Substitutions in a minibinder against a bacterial nucleotidyltransferase domain

The binder covers three neighbouring parts of its target, a bacterial polymerase beta nucleotidyltransferase domain-containing protein. These are a helix bearing leucines among polar side chains, an acidic strand with its flanking loops, and a C-terminal stretch rich in aromatic residues.

Target sequence: MRFLKVITSRDGRPINFSEIESPLNKLCKKFNILLLYLFGSYALGYANRLSDLDIAFLPKEEFNLDKTLNLLAELQTIFQEEAIDLVDLSKAPLTLIHRVLKEGRCLYACNLRKKIEFESKNETLYYDTAPLRKDYFSALERRIKNGTFGYR

The binder is a 79-residue protein with four helices.

Starting sequence: MLTPEERKERIRAELEREYAELVEAAGLSPEKQAEAREFFLELVQSQSKRFIRLVIAALAERGGEEAFDEYEELFRAAR

Backbone model:
């Protein structure tokens, strides 16, 4: 049973995942993608006309910018949507990965074992490092917000 | 309908234009603007576009090349 059949925003822009599953699978295999997730407002069911379609992927081998933009272009075609925000999970910070796993729905997995390994590893790491992140991110945010980041 | 390659080139051009406008508004020197545009284009791979816009806005508010250098250093160290 598919977890997502259709997500409909208040603006009536449905995305029928059963119809795009085959081209998505072909695209993921073509690009050697291990995992693909939908996350954000579309995955949570509150997307509207101003929402971006948030997609995250885990590649088998490192992508450069050109390959990432090629993937984005093909996703725009499949979803018939230009407002797509695409994130590479191999390069994303732990907090963003956690958000993807917490909010997200898996659209493609090369196999179940890889999915479980990735999700388990990153969730364990996320919670194990929470005390360090509170200090680190607080310092970074404080420097940006309070002007000590460049002393203006 | 655009081909995938044409669509990719459109995406790249739009990102380049957006970041050029935003980093210029942030008050960086022309040399630093070029460096910043390249940095934010690469950041697209690891961060949402929404987050990147917030970072550039923060640089504009605080102004200066020192702020950008510090942010870039902290971000790369956190990887």

All structures here, and all verdicts on whether binding rises, falls or holds steady, come from computation and not from measurement. Each variant is made from the working design, the best so far, and compared with it. Only an improvement is carried forward. Substituted residues always belong to the binder.

1. What does K49→H in helix 3 do? Result: Predicted binding is reduced. Binder K49 lies against target D85 and hydrogen-bonds to the backbone of target I84. Histidine keeps only the hydrogen bond from its own backbone to D85, probably because its shorter side chain covers less of the strand.

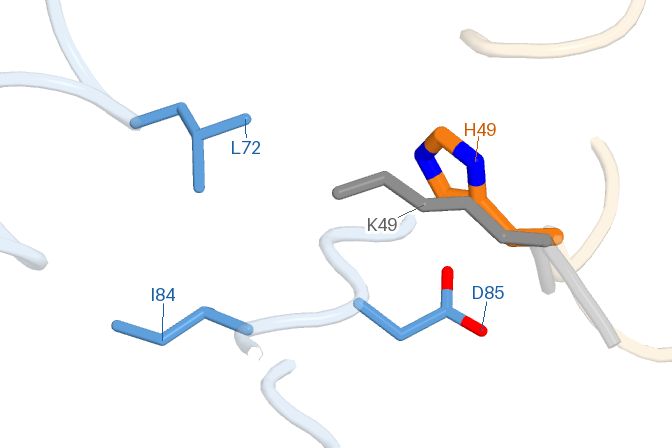
K49→H beside target L72, I84 and D85, with the old side chain gray, the new one orange and target residues blue. Throughout, dashed lines are the polar contacts of just the one model drawn; the text goes by what most predictions agree on, which may be fewer bonds.

2. How does L15→F in helix 1 fare? Result: Predicted affinity is lower. Leucine only grazes target L69, whereas phenylalanine rests on target L65. Despite some gains elsewhere, binder Q45 loses its hydrogen bonds to the backbones of target L65 and D88, suggesting that the ring makes room at a neighbour's expense.

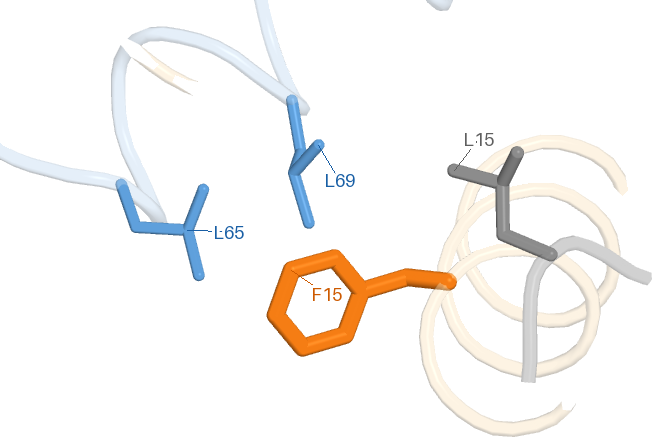
L15→F with target L65 and L69.

3. What follows from Q45→Y in helix 2, G63→W in a loop and E66→W in helix 4? Result: Predicted binding is greatly reduced, and the binder cannot be placed reliably. Of the original residues, only Q45 has steady partners, target L65, D88 and K91. Disturbing it is a plausible cause, but either bulky tryptophan could contribute.

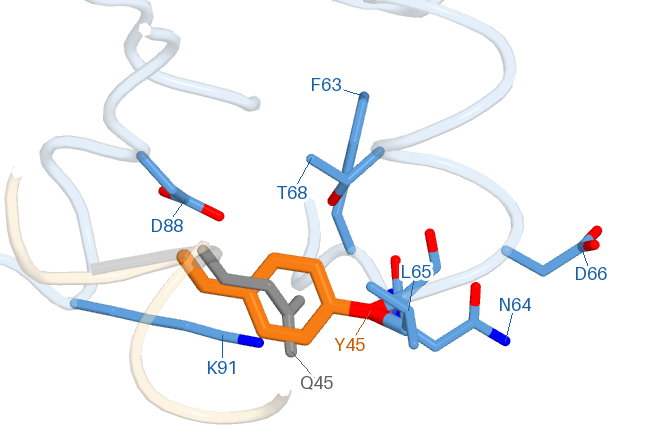
Q45→Y among target L65, T68, D88 and K91.

4. What happens with K8→W in helix 1, R50→K in helix 3 and G63→W? Result: The variant is far inferior by the score and has no dependable binding arrangement. Tryptophan cannot reproduce the salt bridge from binder K8 to target D66, while binder R50 has little contact to lose. G63→W recurs from the previous variant and may strain its loop, though it is not isolated.

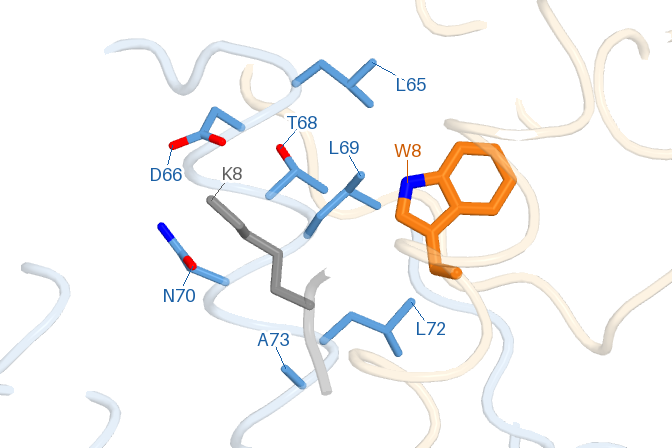
K8→W laid onto the earlier design's pose, near target D66, L69 and N70.

5. What is the effect of L59→K in helix 3? Result: Predicted affinity is much lower. Leucine sits against target F149, while lysine finds no lasting partner. The packing of binder Q45 against target K91 and of binder A78 against target Y136 also disappears. A charge at this hydrophobic site may unsettle the way the helices meet the target.

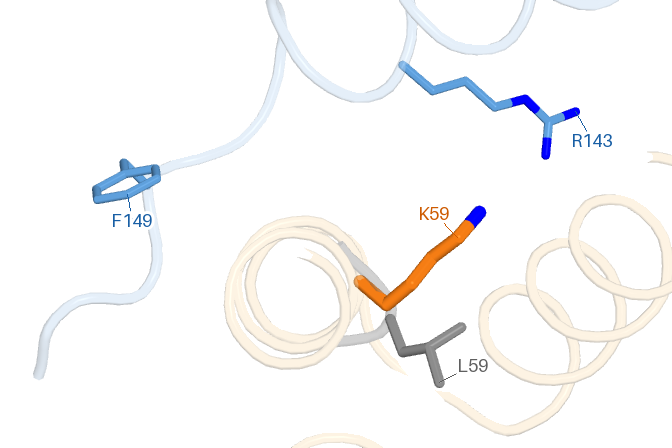
L59→K with target R143 and F149.

6. How does A60→V in helix 3 perform with A67→L and E70→R in helix 4? Result: Predicted binding is reduced. Position 60 stays off the interface, position 67 leaves target F149, and position 70 gives up a salt bridge to target R143 and a hydrogen bond to the backbone of target G150. The charge reversal is a likely contributor.

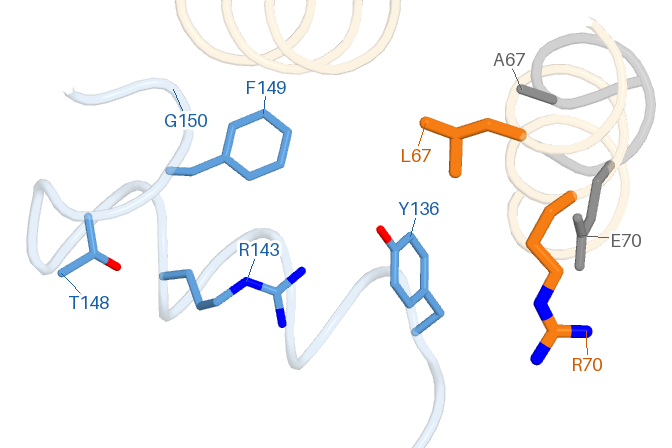
E70→R and A67→L near target R143, F149 and G150.

7. What comes of the loop substitutions Q47→E and G63→R, with A78→E in helix 4? Result: Predicted binding is sharply reduced, and the binder's placement becomes uncertain. In the working design, Q47 meets target P93 and A78 meets target Y136. Carboxylates may suit these largely nonpolar partners poorly, but the loss of binder G63 is again a possible cause.

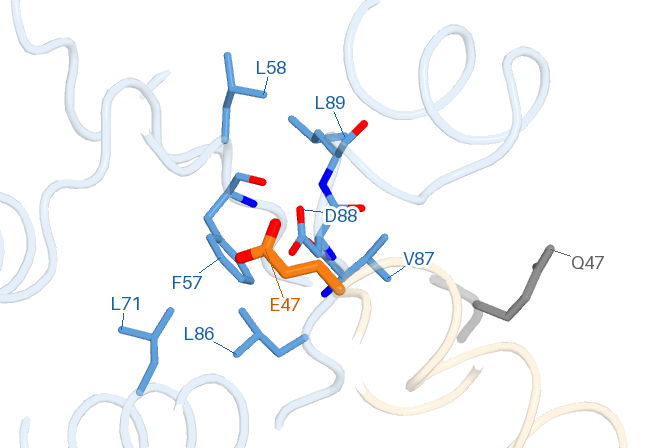
Q47→E laid onto the earlier design's pose, with target L86, V87, D88 and L89.

8. What if the loop substitution R62→F accompanies E70→R and Y71→D in helix 4? Result: The combination has lower predicted affinity. Binder F62 leans on target R143 and binder D71 forms a salt bridge with it, but binder R70 brings a like charge close by. Binder Y71's contact with target F149 is also gone, and the gains apparently fail to cover these costs.

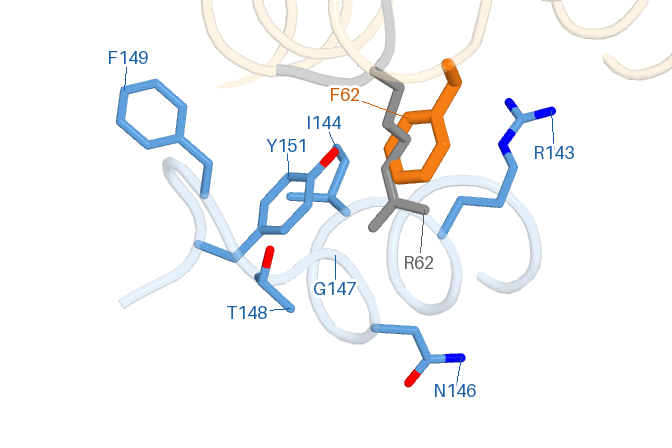
R62→F near target R143, N146 and F149.

9. What does S48→T do in the loop between helices 2 and 3? Result: Predicted binding is improved. Serine merely brushes target D85 and V87, whereas threonine nestles against target F39 and L96. Its extra methyl group probably supplies useful hydrophobic contact, outweighing a lost hydrogen bond from binder Q45 to the backbone of target L65. T48 enters the working design.

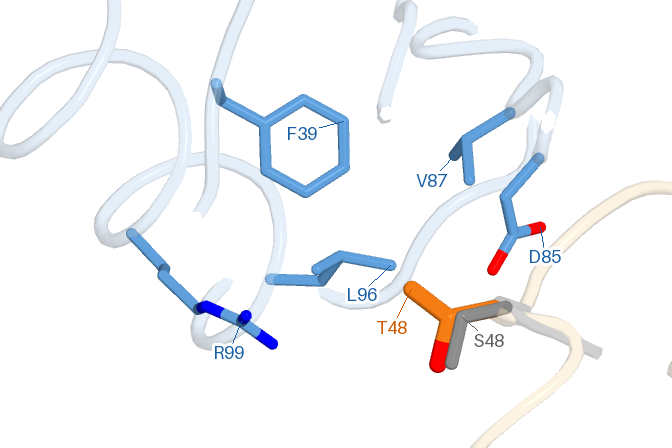
S48→T with target F39, D85, V87 and L96.

10. How does E61→K in helix 3 compare? Result: Predicted binding is essentially unchanged. Glutamate skims the target from G147 to G150, and lysine lies against target Y151. Tolerance of either charge suggests that this position contributes little. The working design keeps E61.

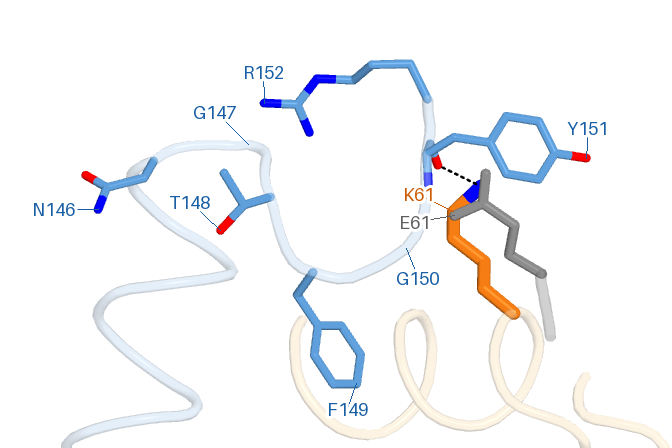
E61→K near target G147, F149 and Y151.

11. What follows from L2→K near the N terminus, F51→I in helix 3 and L74→W in helix 4? Result: The variant is inferior by the score. Position 2 loses a faint contact with target E82, position 51 leaves target I144, and position 74 moves from target R143 to D135. Binder E70 also loses its salt bridge to target R143, while binder R50 approaches the like charge of target R99. Any of these could contribute.

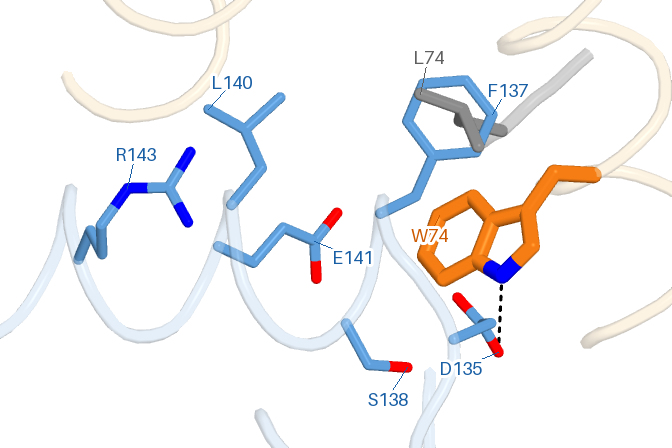
L74→W near target D135, F137 and R143.

12. What happens with R7→T in helix 1, Q45→F in helix 2 and A78→R in helix 4? Result: Predicted affinity is lower. Binder F45 spreads across target L65, T68, L69, L72 and L86, and binder R78 reaches target F137. However, position 45 no longer hydrogen-bonds to target K91, and position 7 loses its hydrogen bond to target T77 and its salt bridge to target E82. The polar losses may outweigh the added packing.

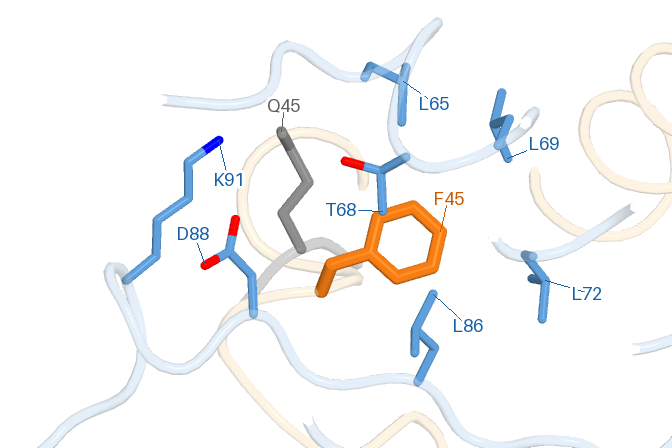
Q45→F among target L65, L69, L72 and L86.

13. How does the loop substitution Q47→I fare with F51→N in helix 3 and F75→Y in helix 4? Result: Together they reduce predicted binding. Isoleucine retains the contact with target P93 and tyrosine only grazes target F137, but asparagine gives up target I144. As in variant 11, replacing F51 coincides with loss of binder E70's salt bridge, hinting that the ring helps seat this region.

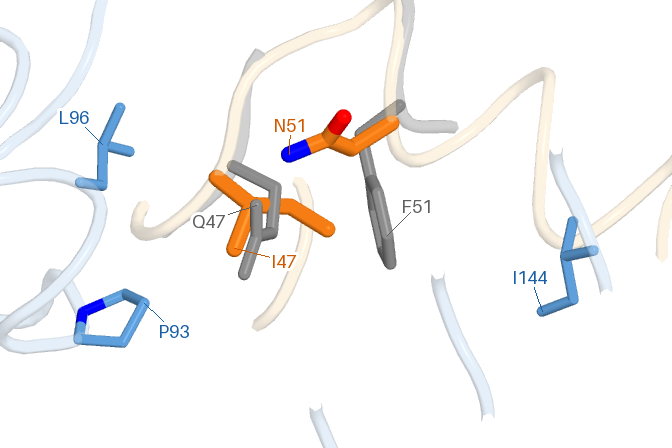
Q47→I and F51→N with target P93, L96 and I144.

14. What is the effect of I11→R in helix 1? Result: Predicted binding is reduced. Isoleucine covers target L69, L72, A73 and Q76, while arginine keeps just the two leucines. Although binder L15 and L54 gain contacts, the compact hydrophobic side chain seems to fit this helix face better in the current pose.

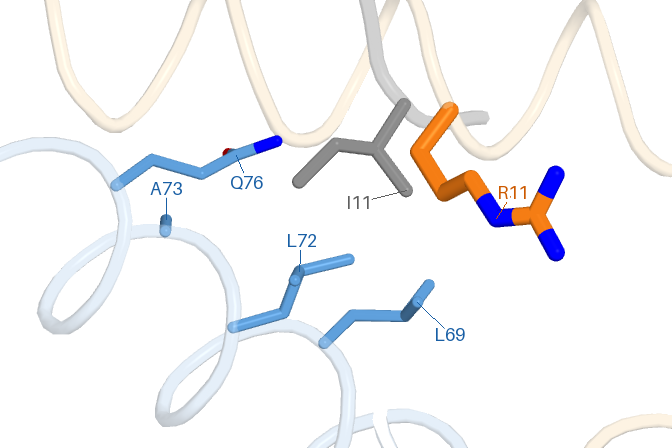
I11→R with target L69, L72, A73 and Q76.

15. What if K49→F and E61→K in helix 3 join L74→R in helix 4? Result: Predicted affinity is about the same, so none is kept. Binder F49 preserves the packing and backbone hydrogen bond with target D85 and adds target L72. Binder K61 hardly meets the target, while binder R74 reaches target Y136 but sits near the positive charge of target R143. Gains and penalties may cancel.

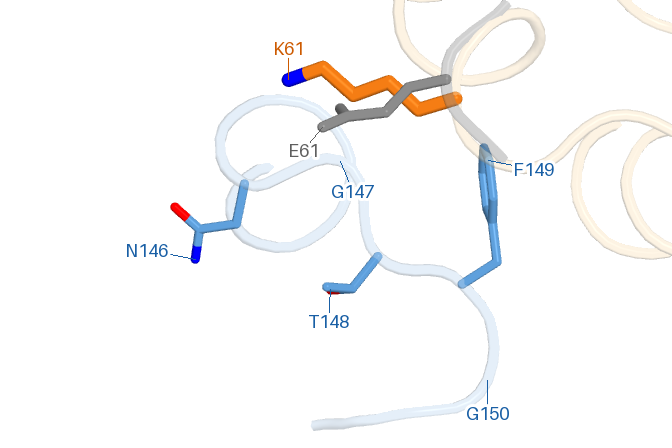
E61→K near target G147, T148 and F149.

16. What comes of I11→R in helix 1, S46→G in helix 2 and A78→L in helix 4? Result: The variant is superior by the score, and all three substitutions enter the working design. The pose shifts. Where alanine has no steady partner, leucine lies against target R133, D135 and F137. Glycine trades serine's packing against target K91 for light contact around that loop, and binder R11 rests only on target L69. The binder's N terminus also engages target E82, although binder K8 loses its salt bridge. Since I11→R alone is unfavourable, the gain probably involves G46, L78 or the combined repositioning, but their shares cannot be separated.

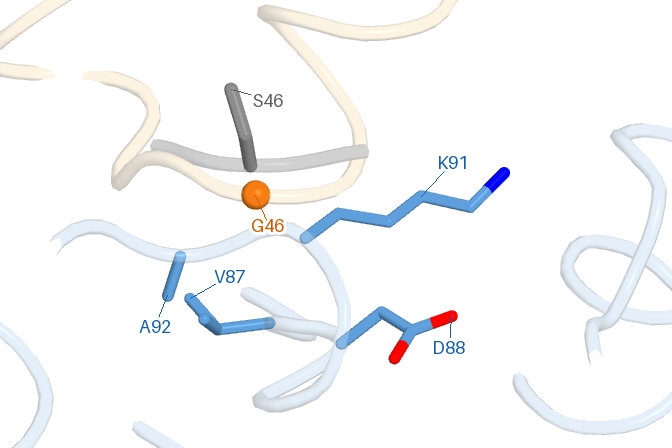
S46→G with target V87, D88, K91 and A92.

17. How do the loop substitutions Q47→N and T48→P perform with K49→R in helix 3? Result: They leave predicted binding roughly unchanged and are not kept. Asparagine stays on target P93, and proline exchanges target F39 for V87 and L96. Arginine holds target D85 without the hydrogen bond to target I84. Like phenylalanine and unlike histidine, it still packs against D85, which may be what matters at position 49.

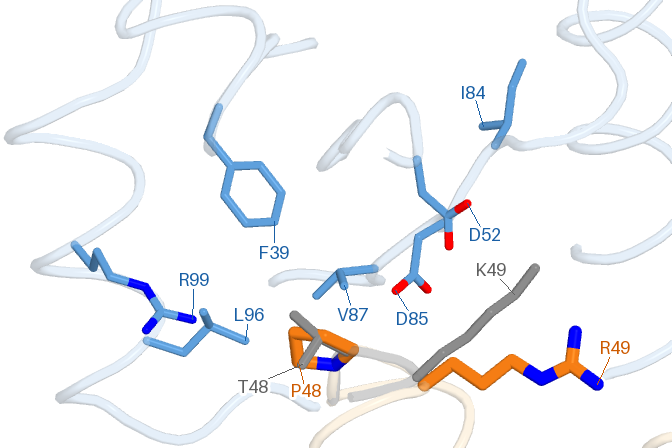
T48→P and K49→R with target F39, D85, V87 and L96.

18. What follows from K8→L and R10→I in helix 1 with G46→E in helix 2? Result: Predicted affinity is far lower, and no trustworthy arrangement emerges. The nonpolar replacements cannot supply binder K8's hydrogen bond to target N70 or binder R10's salt bridge to target E82. Glutamate also adds bulk and negative charge where glycine lies near target D88. Each is a plausible cause.

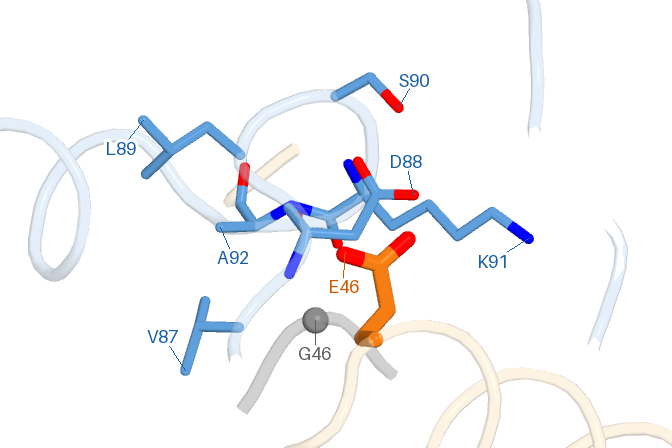
G46→E laid onto the earlier design's pose, near target V87, D88 and K91.

19. What happens with R10→K in helix 1, L78→F in helix 4 and R79→K at the C terminus? Result: Predicted binding holds about steady, and the working design stands. Binder K10 preserves the salt bridge to target E82. Phenylalanine meets target Y136 in place of leucine's partners, and binder K79 loosens the contact with target K91. Keeping each side chain's general character seems sufficient.

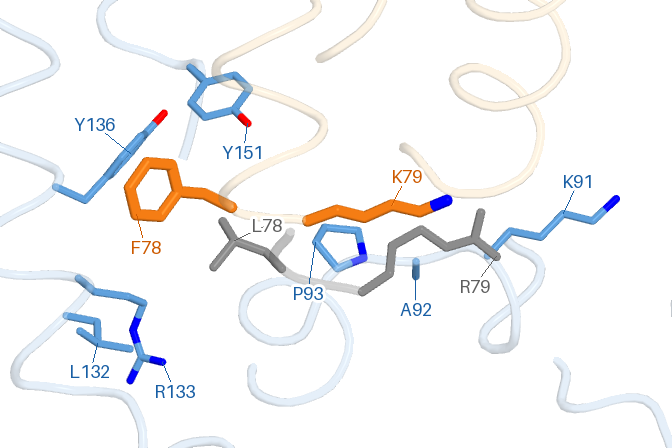
L78→F and R79→K near target K91, R133 and Y136.

The overall best is variant 16, which carries I11→R, S46→G, S48→T and A78→L. Its predicted binding is greatly improved over the start, and its interface is modelled with confidence.

Final sequence: MLTPEERKERRRAELEREYAELVEAAGLSPEKQAEAREFFLELVQGQTKRFIRLVIAALAERGGEEAFDEYEELFRALR

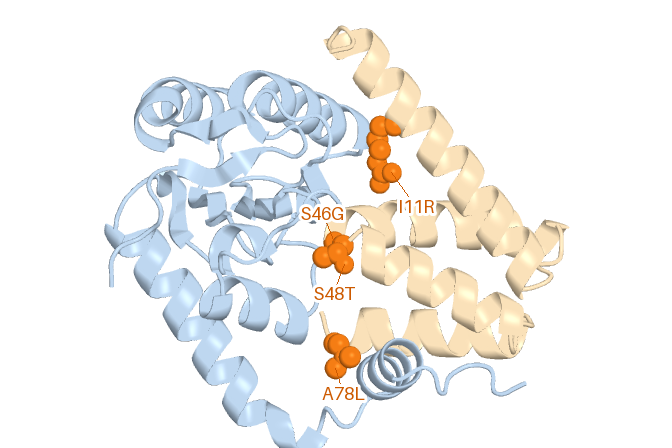
The final complex, with the target pale blue, the binder pale orange and side chains that differ from the start as orange spheres.

Along the target's leucine-bearing helix and the adjoining loop, the predictions favor long, positively charged binder side chains that both pack and make polar bonds. Binder R7 meets target Q76, T77 and E82, binder K8 meets target N70, and binder R12 pairs with target D66. Either arginine or lysine serves at position 10.

At the acidic strand, they favor glutamine at binder position 45, a small residue at 46, and some nonpolar surface at 48, where threonine gives the only isolated gain. Position 49 suits a side chain that lies against target D85. Toward the target's aromatic stretch, they favor hydrophobic binder residues: F51, L59, Y71, L74, and leucine or phenylalanine at 78.

The clearest things to avoid are lysine at 59, histidine at 49, phenylalanine at 15, and arginine at 11 on its own. Combined substitutions also argue, less directly, against a positive charge at 70, replacing G63, glutamate at 46, 47 or 78, and stripping helix 1 of its charged contacts.